The binder covers a patch where the target's β-strands lie side by side, bordered by loops and the edge of a helix. The target is a DUF4286 domain-containing protein from Flavobacteriales, possibly a single domain of it, and the binder is an 89-residue miniprotein.

Target sequence: MFIHNITTNVDESVVNDWLDWMHQTQIPAIMETGKFLSVKLCEVLVKEDLGGVTFAVQLTAETKEKLSSYLTDHSYKFKEAEMKLFNGKFGTFTTELKVISEYNH

Starting binder: QVLYRLLNLSIKYGEDDYVEIEEVEEDRENNKIIIKFKKPVHSVSESFRKFIKRLIRIALQQFLGITNVDVEFDEDGNLIVRIKDEDEQ

This is the structural model for those sequences.
Amino acid sequence: MFIHNITTNVDESVVNDWLDWMHQTQIPAIMETGKFLSVKLCEVLVKEDLGGVTFAVQLTAETKEKLSSYLTDHSYKFKEAEMKLFNGKFGTFTTELKVISEYNH
Amino acid sequence: QVLYRLLNLSIKYGEDDYVEIEEVEEDRENNKIIIKFKKPVHSVSESFRKFIKRLIRIALQQFLGITNVDVEFDEDGNLIVRIKDEDEQ
């Protein structure tokens, strides 16, 4: 399994609007691509006051091929949608992860 | 060596405000990390430079657990990260 991890710092003035939009529109539309098994939306617990609120959106794909297909064919429109609504109020960076193991109790 | 060379870190702020990390150098003698971007950032807005610094601080904390740093641009548009010595506080 593979995780597309999107870390976004959101200006405090728009955090509630960004979360509402993520829950109601963006995440459902990402899941409709059929490329991901699940999504986790997390707040990153930063240790110092850096301004804004930092989130991690972790998109879990079953295969590298599904993740690559998403990045090539779909990701640009979701980036554009965020820019349309929140331009100048957020910054983002991404990391790609391969799941080596997962343990549950 | 600093493992940030393997990260595809892209920082996006506005439609045309985008940077990618080209190289990360570690200068252990001076307790600093030098982050070089594929394009110089000297012509971008102050708001974008502020977000670059913020996101780099978050990435350093998240990936290396480094929190006590000064982050400033140099004359060439590189980002200089200086790790503060706790004994100097």

All structures here are modelled, and every gain or loss comes from comparing predicted interfaces, with nothing measured. At the outset, the binder's first helix lies across the target's N9, L50 and F93, while its first strand runs near the target's T92. Each variant edits the binder and is compared with the baseline, the best design so far.

What happens when the helix takes R54Q+Q62L? The result is a predicted loss. R54 hydrogen-bonds to the target's N9 and L50 backbone, whereas Q62 only grazes the target's V44. The variant cannot be placed reliably, so its contacts are unknown. Losing arginine's reach is a plausible cause, though the edits are not separated.

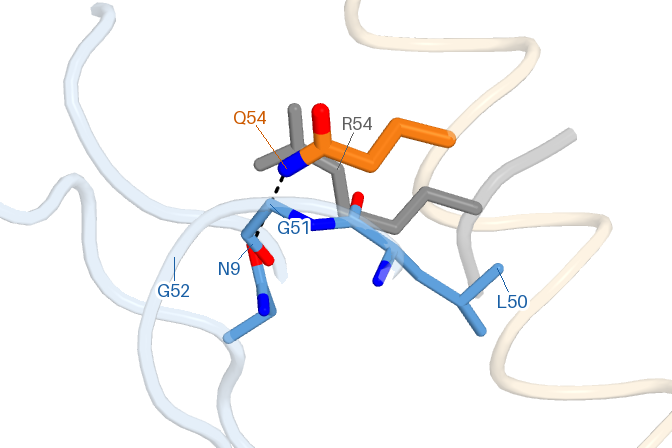
R54Q beside the target's N9, L50 and G51, with the old side chain gray, the new one orange and target residues blue. Each close-up shows one of several predicted models, with close polar atoms joined by dashes; the description keeps to bonds found in a majority of the models.

How does R54F fare on its own? It too gives a predicted loss, again without a trustworthy binding arrangement. Phenylalanine offers bulk but cannot donate side-chain hydrogen bonds, which suggests that arginine's polar tip matters beside the target's N9 and L50. The starting design remains the baseline.

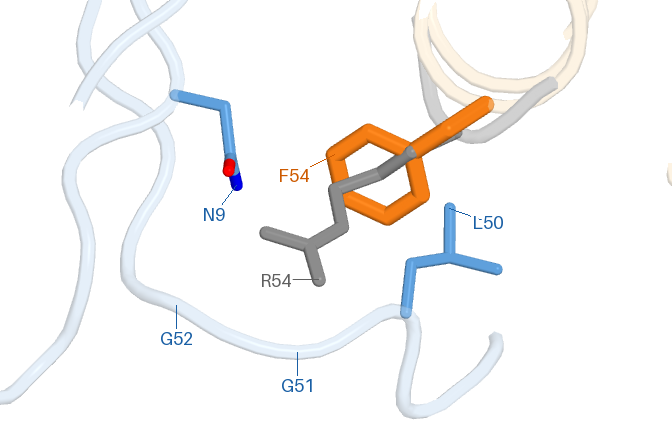
R54F with the target's N9, L50, G51 and G52.

What about F51Y+N68H? This pair brings a predicted gain and becomes the baseline. Y51 keeps the ring against the target's F90 and G91, adds contact with N9, and hydrogen-bonds to the K89 backbone. Loop position 68, previously without a lasting contact, now bonds through its backbone to the target's E48. Either edit could be responsible.

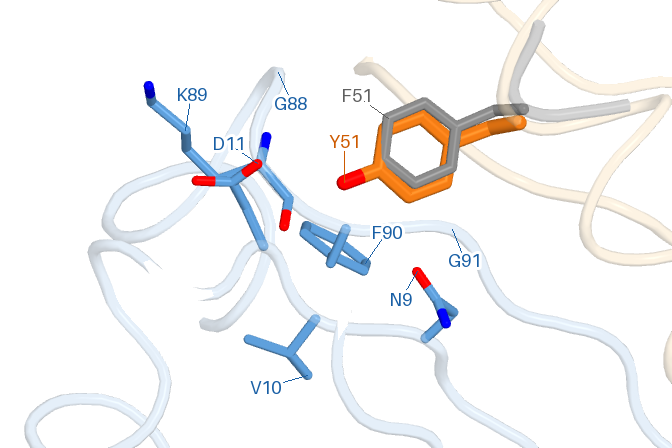
F51Y near the target's N9, K89, F90 and G91.

Does G14S make a difference? The prediction is essentially unchanged, and the edit is dropped. Serine, like glycine, only brushes the target's M83 and N87. The binder's K12 loses contact with the target's K79 at no evident cost.

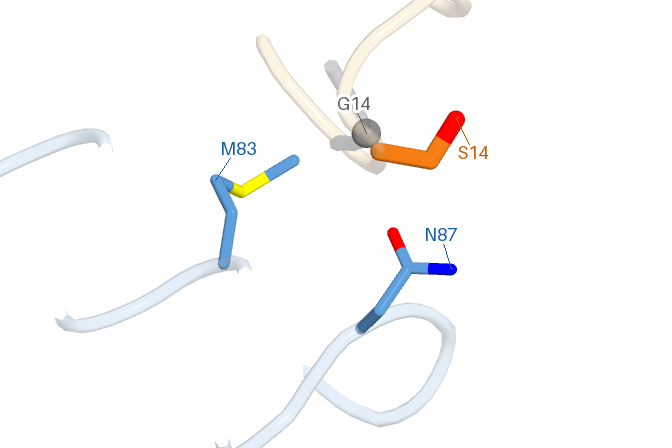
G14S with the target's M83 and N87.

What does Y13G do in the same loop? It produces a large predicted gain and is carried forward. Tyrosine rests against the target's G88, while glycine lightly touches M83, F90 and G91. Elsewhere, the binder's K12, R54 and I58 each give up some packing, so the contacts do not explain the gain. Perhaps removing the ring relieves crowding, or glycine lets the loop bend more comfortably.

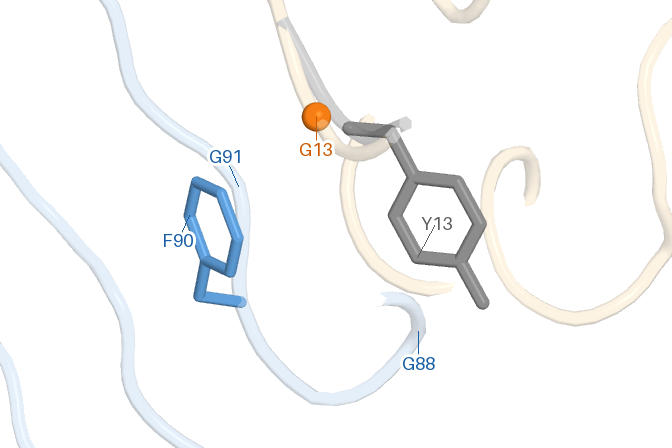
Y13G beside the target's G88, F90 and G91.

How is I58H+F63V received on the helix? With a large predicted loss. I58 lies against the target's L50 and T54, whereas histidine meets T7, V44, T54 and F93. Valine cannot maintain F63's contacts with the target's F93 and T95, and the binder's A59 also leaves F93. A polar ring in a hydrophobic site, reduced cover over the target's F93, or both could be to blame.

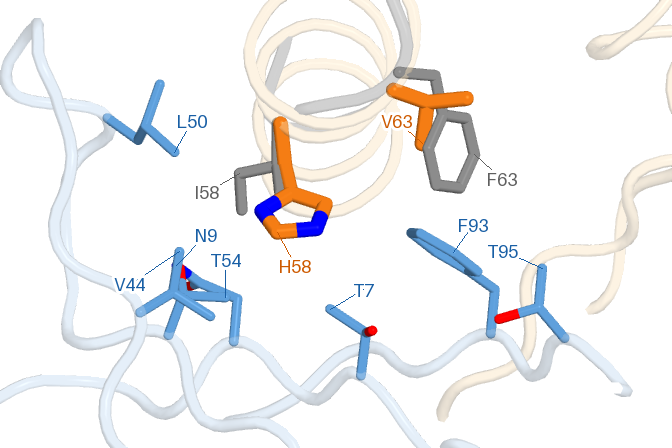
I58H+F63V among the target's T7, V44, L50, T54, F93 and T95.

What follows from S10K+K12E in the first strand? A predicted gain, and both edits join the baseline. Position 10 skims the target's T92 to T94 before and after. Position 12 keeps its backbone hydrogen bond with the target's T92, and glutamate adds a salt bridge to the target's K79. Pairing opposite charges is the likelier explanation, although it is not isolated here.

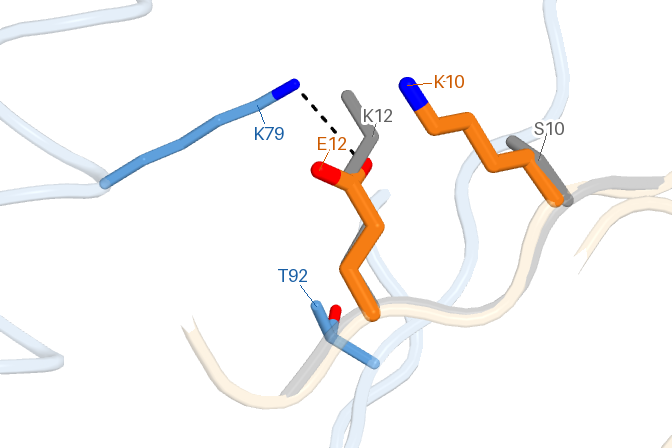
S10K+K12E with the target's K79 and T92.

What is the effect of L55T? The model predicts a loss. Leucine spans the target's G91, T92 and F93, but the shorter, more polar threonine misses T92. The binder's Y51 also trades packing against the target's N9 for a hydrogen bond to D11. This stretch of strand seems to need leucine's fuller hydrophobic surface.

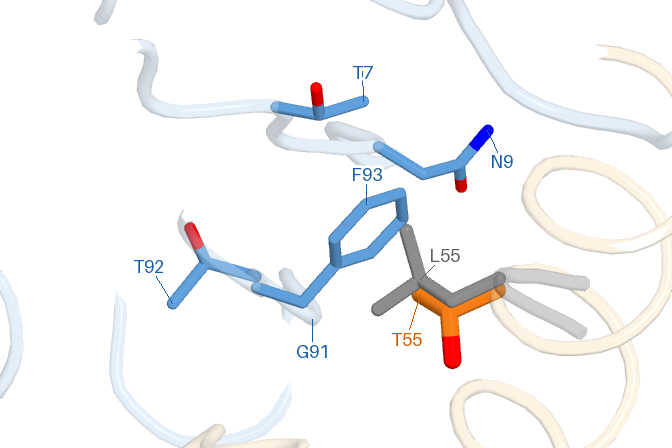
L55T over the target's G91, T92 and F93.

Where does E12K+R54Y lead? To a predicted loss. K12 retains the backbone bond to the target's T92, but replaces the salt bridge with a positive charge close to K79. Y54 still lies against the target's N9, L50 and G51, without arginine's hydrogen bonds, and neighbouring helix contacts shift. Both edits remove favorable polar interactions, so the cost cannot be assigned to just one.

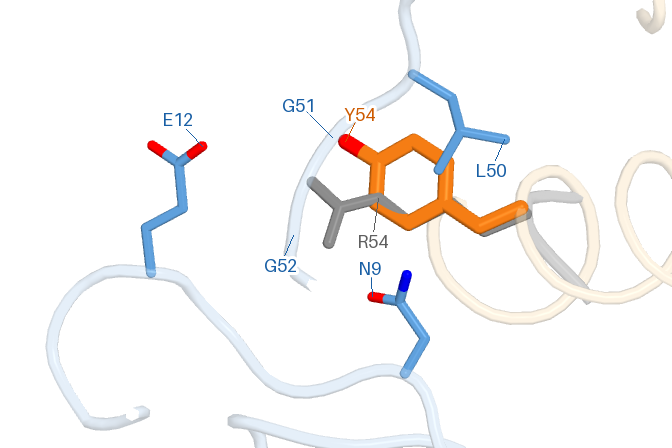
R54Y beside the target's N9, L50 and G51.

What does G14S do now that it follows a glycine? Again there is no clear predicted change, so G14 stays. Glycine grazes the target's M83, and serine adds only a light touch on N87. The binder's L55 picks up the target's N9, with no apparent benefit.

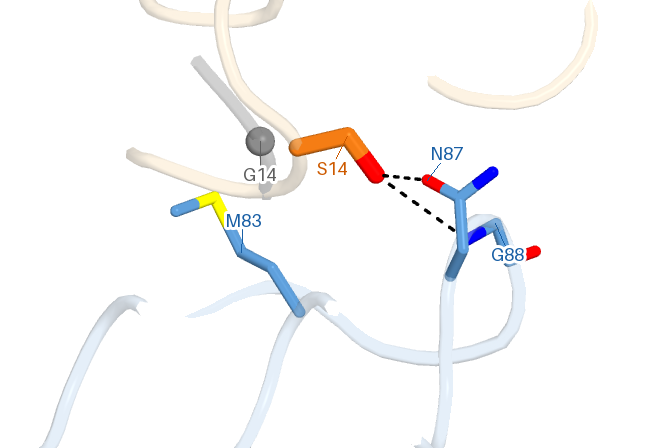
G14S near the target's M83, N87 and G88.

Does K36R, in the third strand, matter? The prediction holds level, and K36 is kept. Neither side chain makes lasting contact with the target and both are positive, so the interface probably sees little difference.

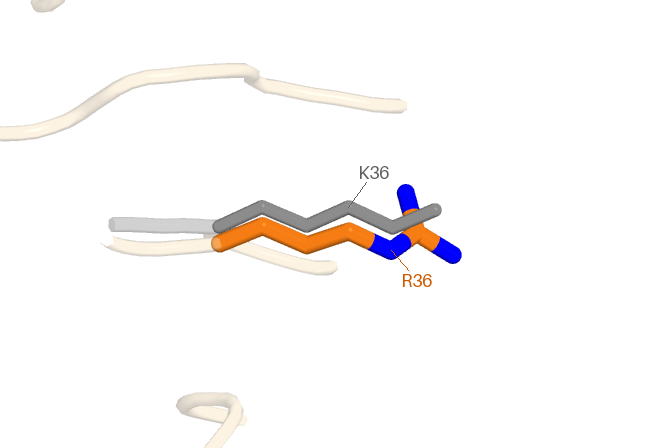
K36R, with no target residue close enough to be drawn.

How does I11L+Y51H compare? It comes out about even in the prediction and is not adopted. L11 settles against the target's F93, which isoleucine only skims. H51 stays on the target's K89 to G91 but leaves N9, exchanging the hydrogen bond to the K89 backbone for bonds to D11 and the F90 backbone. The binder's R54 gains a salt bridge to the target's D11. The site appears to accept another ring, unless the edits offset each other.

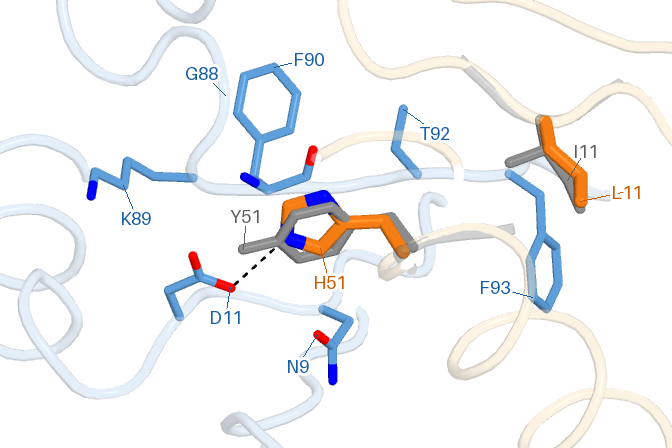
I11L+Y51H with the target's D11, K89, F90 and F93.

What comes of Q61L+H68Y? Neither a predicted gain nor a loss, so the baseline stands. Q61 touches the target's K47 and hydrogen-bonds to its backbone, while leucine merely brushes V46. Y68 leans on the target's E48 in place of H68's backbone bond. These hydrogen bonds along the target's loop look replaceable.

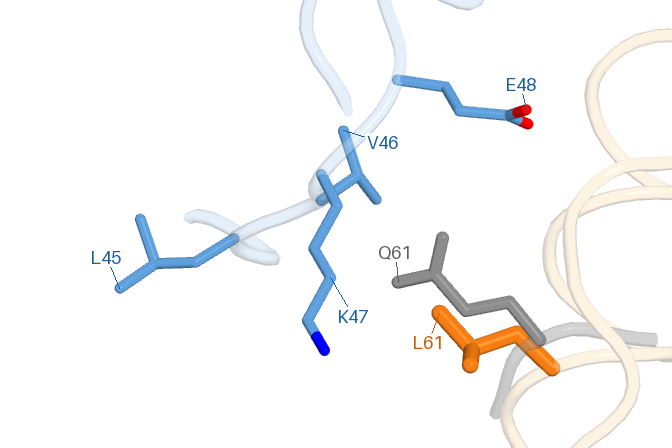
Q61L beside the target's V46, K47 and E48.

And E12F+Q62Y? Here the outcome is a predicted loss. F12 keeps the backbone bond to the target's T92 and lies against K79 and T92, but cannot form the salt bridge. Y62 turns a slight touch on the target's V44 into firm contact and bonds to the L45 backbone. The missing charge pair is a reasonable suspect, consistent with the other edits at position 12, though Y62 may contribute.

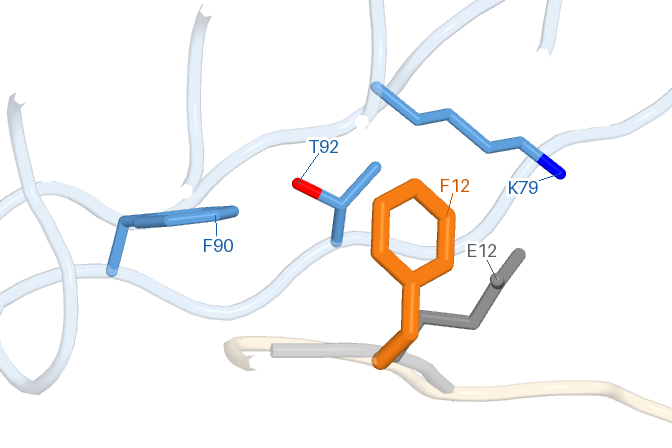
E12F with the target's K79, F90 and T92.

How does the helix take I58F? With no appreciable predicted change, leaving I58 in place. Phenylalanine preserves isoleucine's contacts with the target's L50, T54 and F93 and extends to T7 and V44. Some neighbours gain contacts, but the binder's A59 loses the target's F93, and F63 loses T95. The trade-offs may cancel, and ring size alone seems unlikely to explain the loss with I58H+F63V.

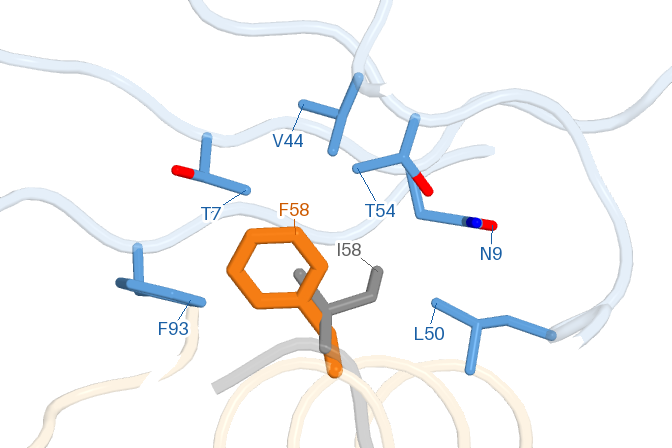
I58F among the target's T7, V44, L50, T54 and F93.

What if Y51F restores the original ring? The prediction scarcely moves, and Y51 stays. Phenylalanine covers the same target residues, N9 and K89 to G91, without the bond to the K89 backbone. The binder's R54 swaps its bond to the target's L50 backbone for a salt bridge to D11. The hydroxyl looks dispensable here, a caution against crediting it for the gain from F51Y+N68H.

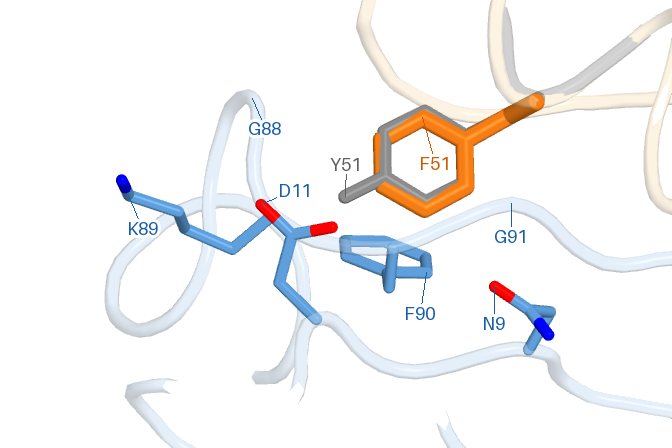
Y51F near the target's N9, D11, K89, F90 and G91.

What does I11L+A59M yield? A predicted tie, and neither edit is kept. L11 again sits more firmly on the target's F93, and methionine touches that ring just as alanine does. However, the binder's L9 loses its contact there, suggesting that the cover over the ring is merely redistributed.

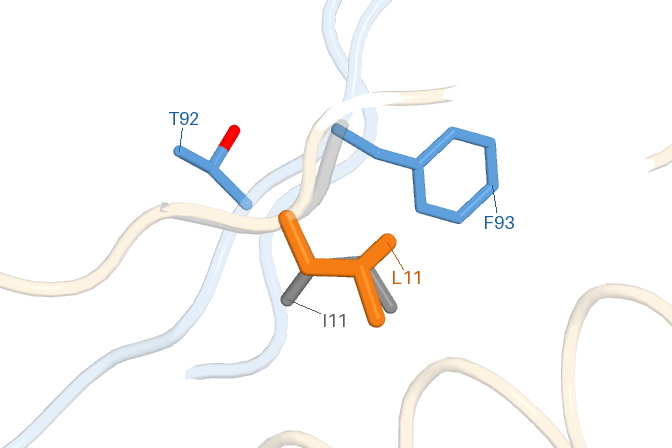
I11L with the target's T92 and F93.

Does R57K alter things? Not noticeably in the prediction, so R57 remains. Lysine keeps the contact with the target's L50 but loses arginine's salt bridge to E48. That charge pair appears to contribute little.

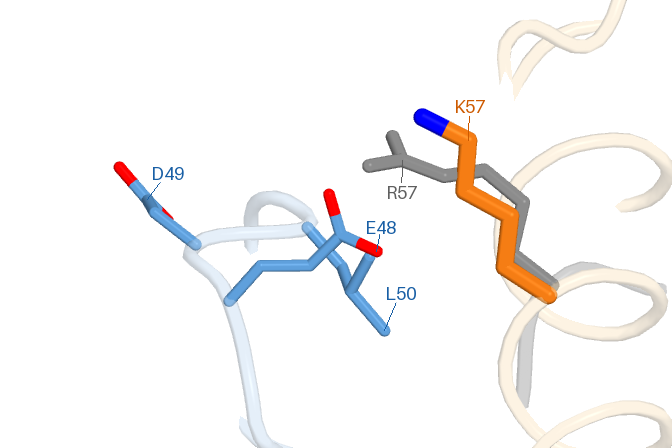
R57K beside the target's E48, D49 and L50.

What about Q61V? The predicted outcome is flat, and the baseline is retained. Valine gives up glutamine's packing and hydrogen bond at the target's K47 and makes no lasting contact of its own. As the leucine variant hinted, the interface seems not to depend on this side chain.

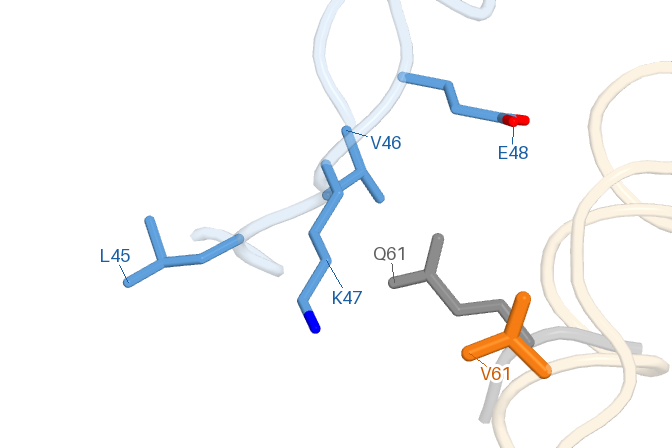
Q61V near the target's V46, K47 and E48.

The best design overall carries S10K+K12E+Y13G+F51Y+N68H. It shows a large predicted gain over the start and has a confidently modelled interface.

Final binder: QVLYRLLNLKIEGGEDDYVEIEEVEEDRENNKIIIKFKKPVHSVSESFRKYIKRLIRIALQQFLGITHVDVEFDEDGNLIVRIKDEDEQ

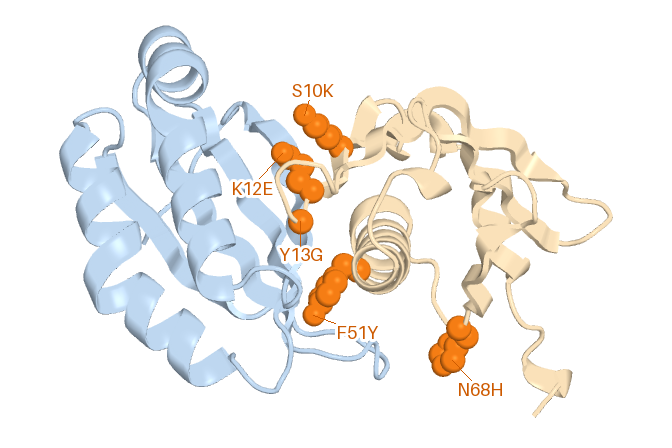
The whole final complex, with the target pale blue, the binder pale orange and side chains that differ from the start as orange spheres.

What, then, does this target want? The predictions favor hydrophobic cover over its strands, centred on its F93. On the binder, that means leucine at 55, isoleucine or phenylalanine at 58, and probably phenylalanine at 63, supported by L9 and A59. A ring at binder position 51 suits the target's K89 to G91, with tyrosine and phenylalanine about equal.

Around this core, the predictions favor arginine at binder position 54, hydrogen-bonding to the target's N9, and glutamate at 12, facing the target's K79 while its backbone pairs with T92. Glycine is strongly preferred to tyrosine at 13. Binder positions 11, 14, 36, 57 and 61 tolerate the substitutions tried, and the separate contributions of K10 and H68 remain unresolved.

The predictions argue against replacing R54, shrinking L55 to threonine, combining histidine at 58 with valine at 63, and probably giving up the negative charge at 12. Extra contacts alone are no guarantee of stronger predicted binding.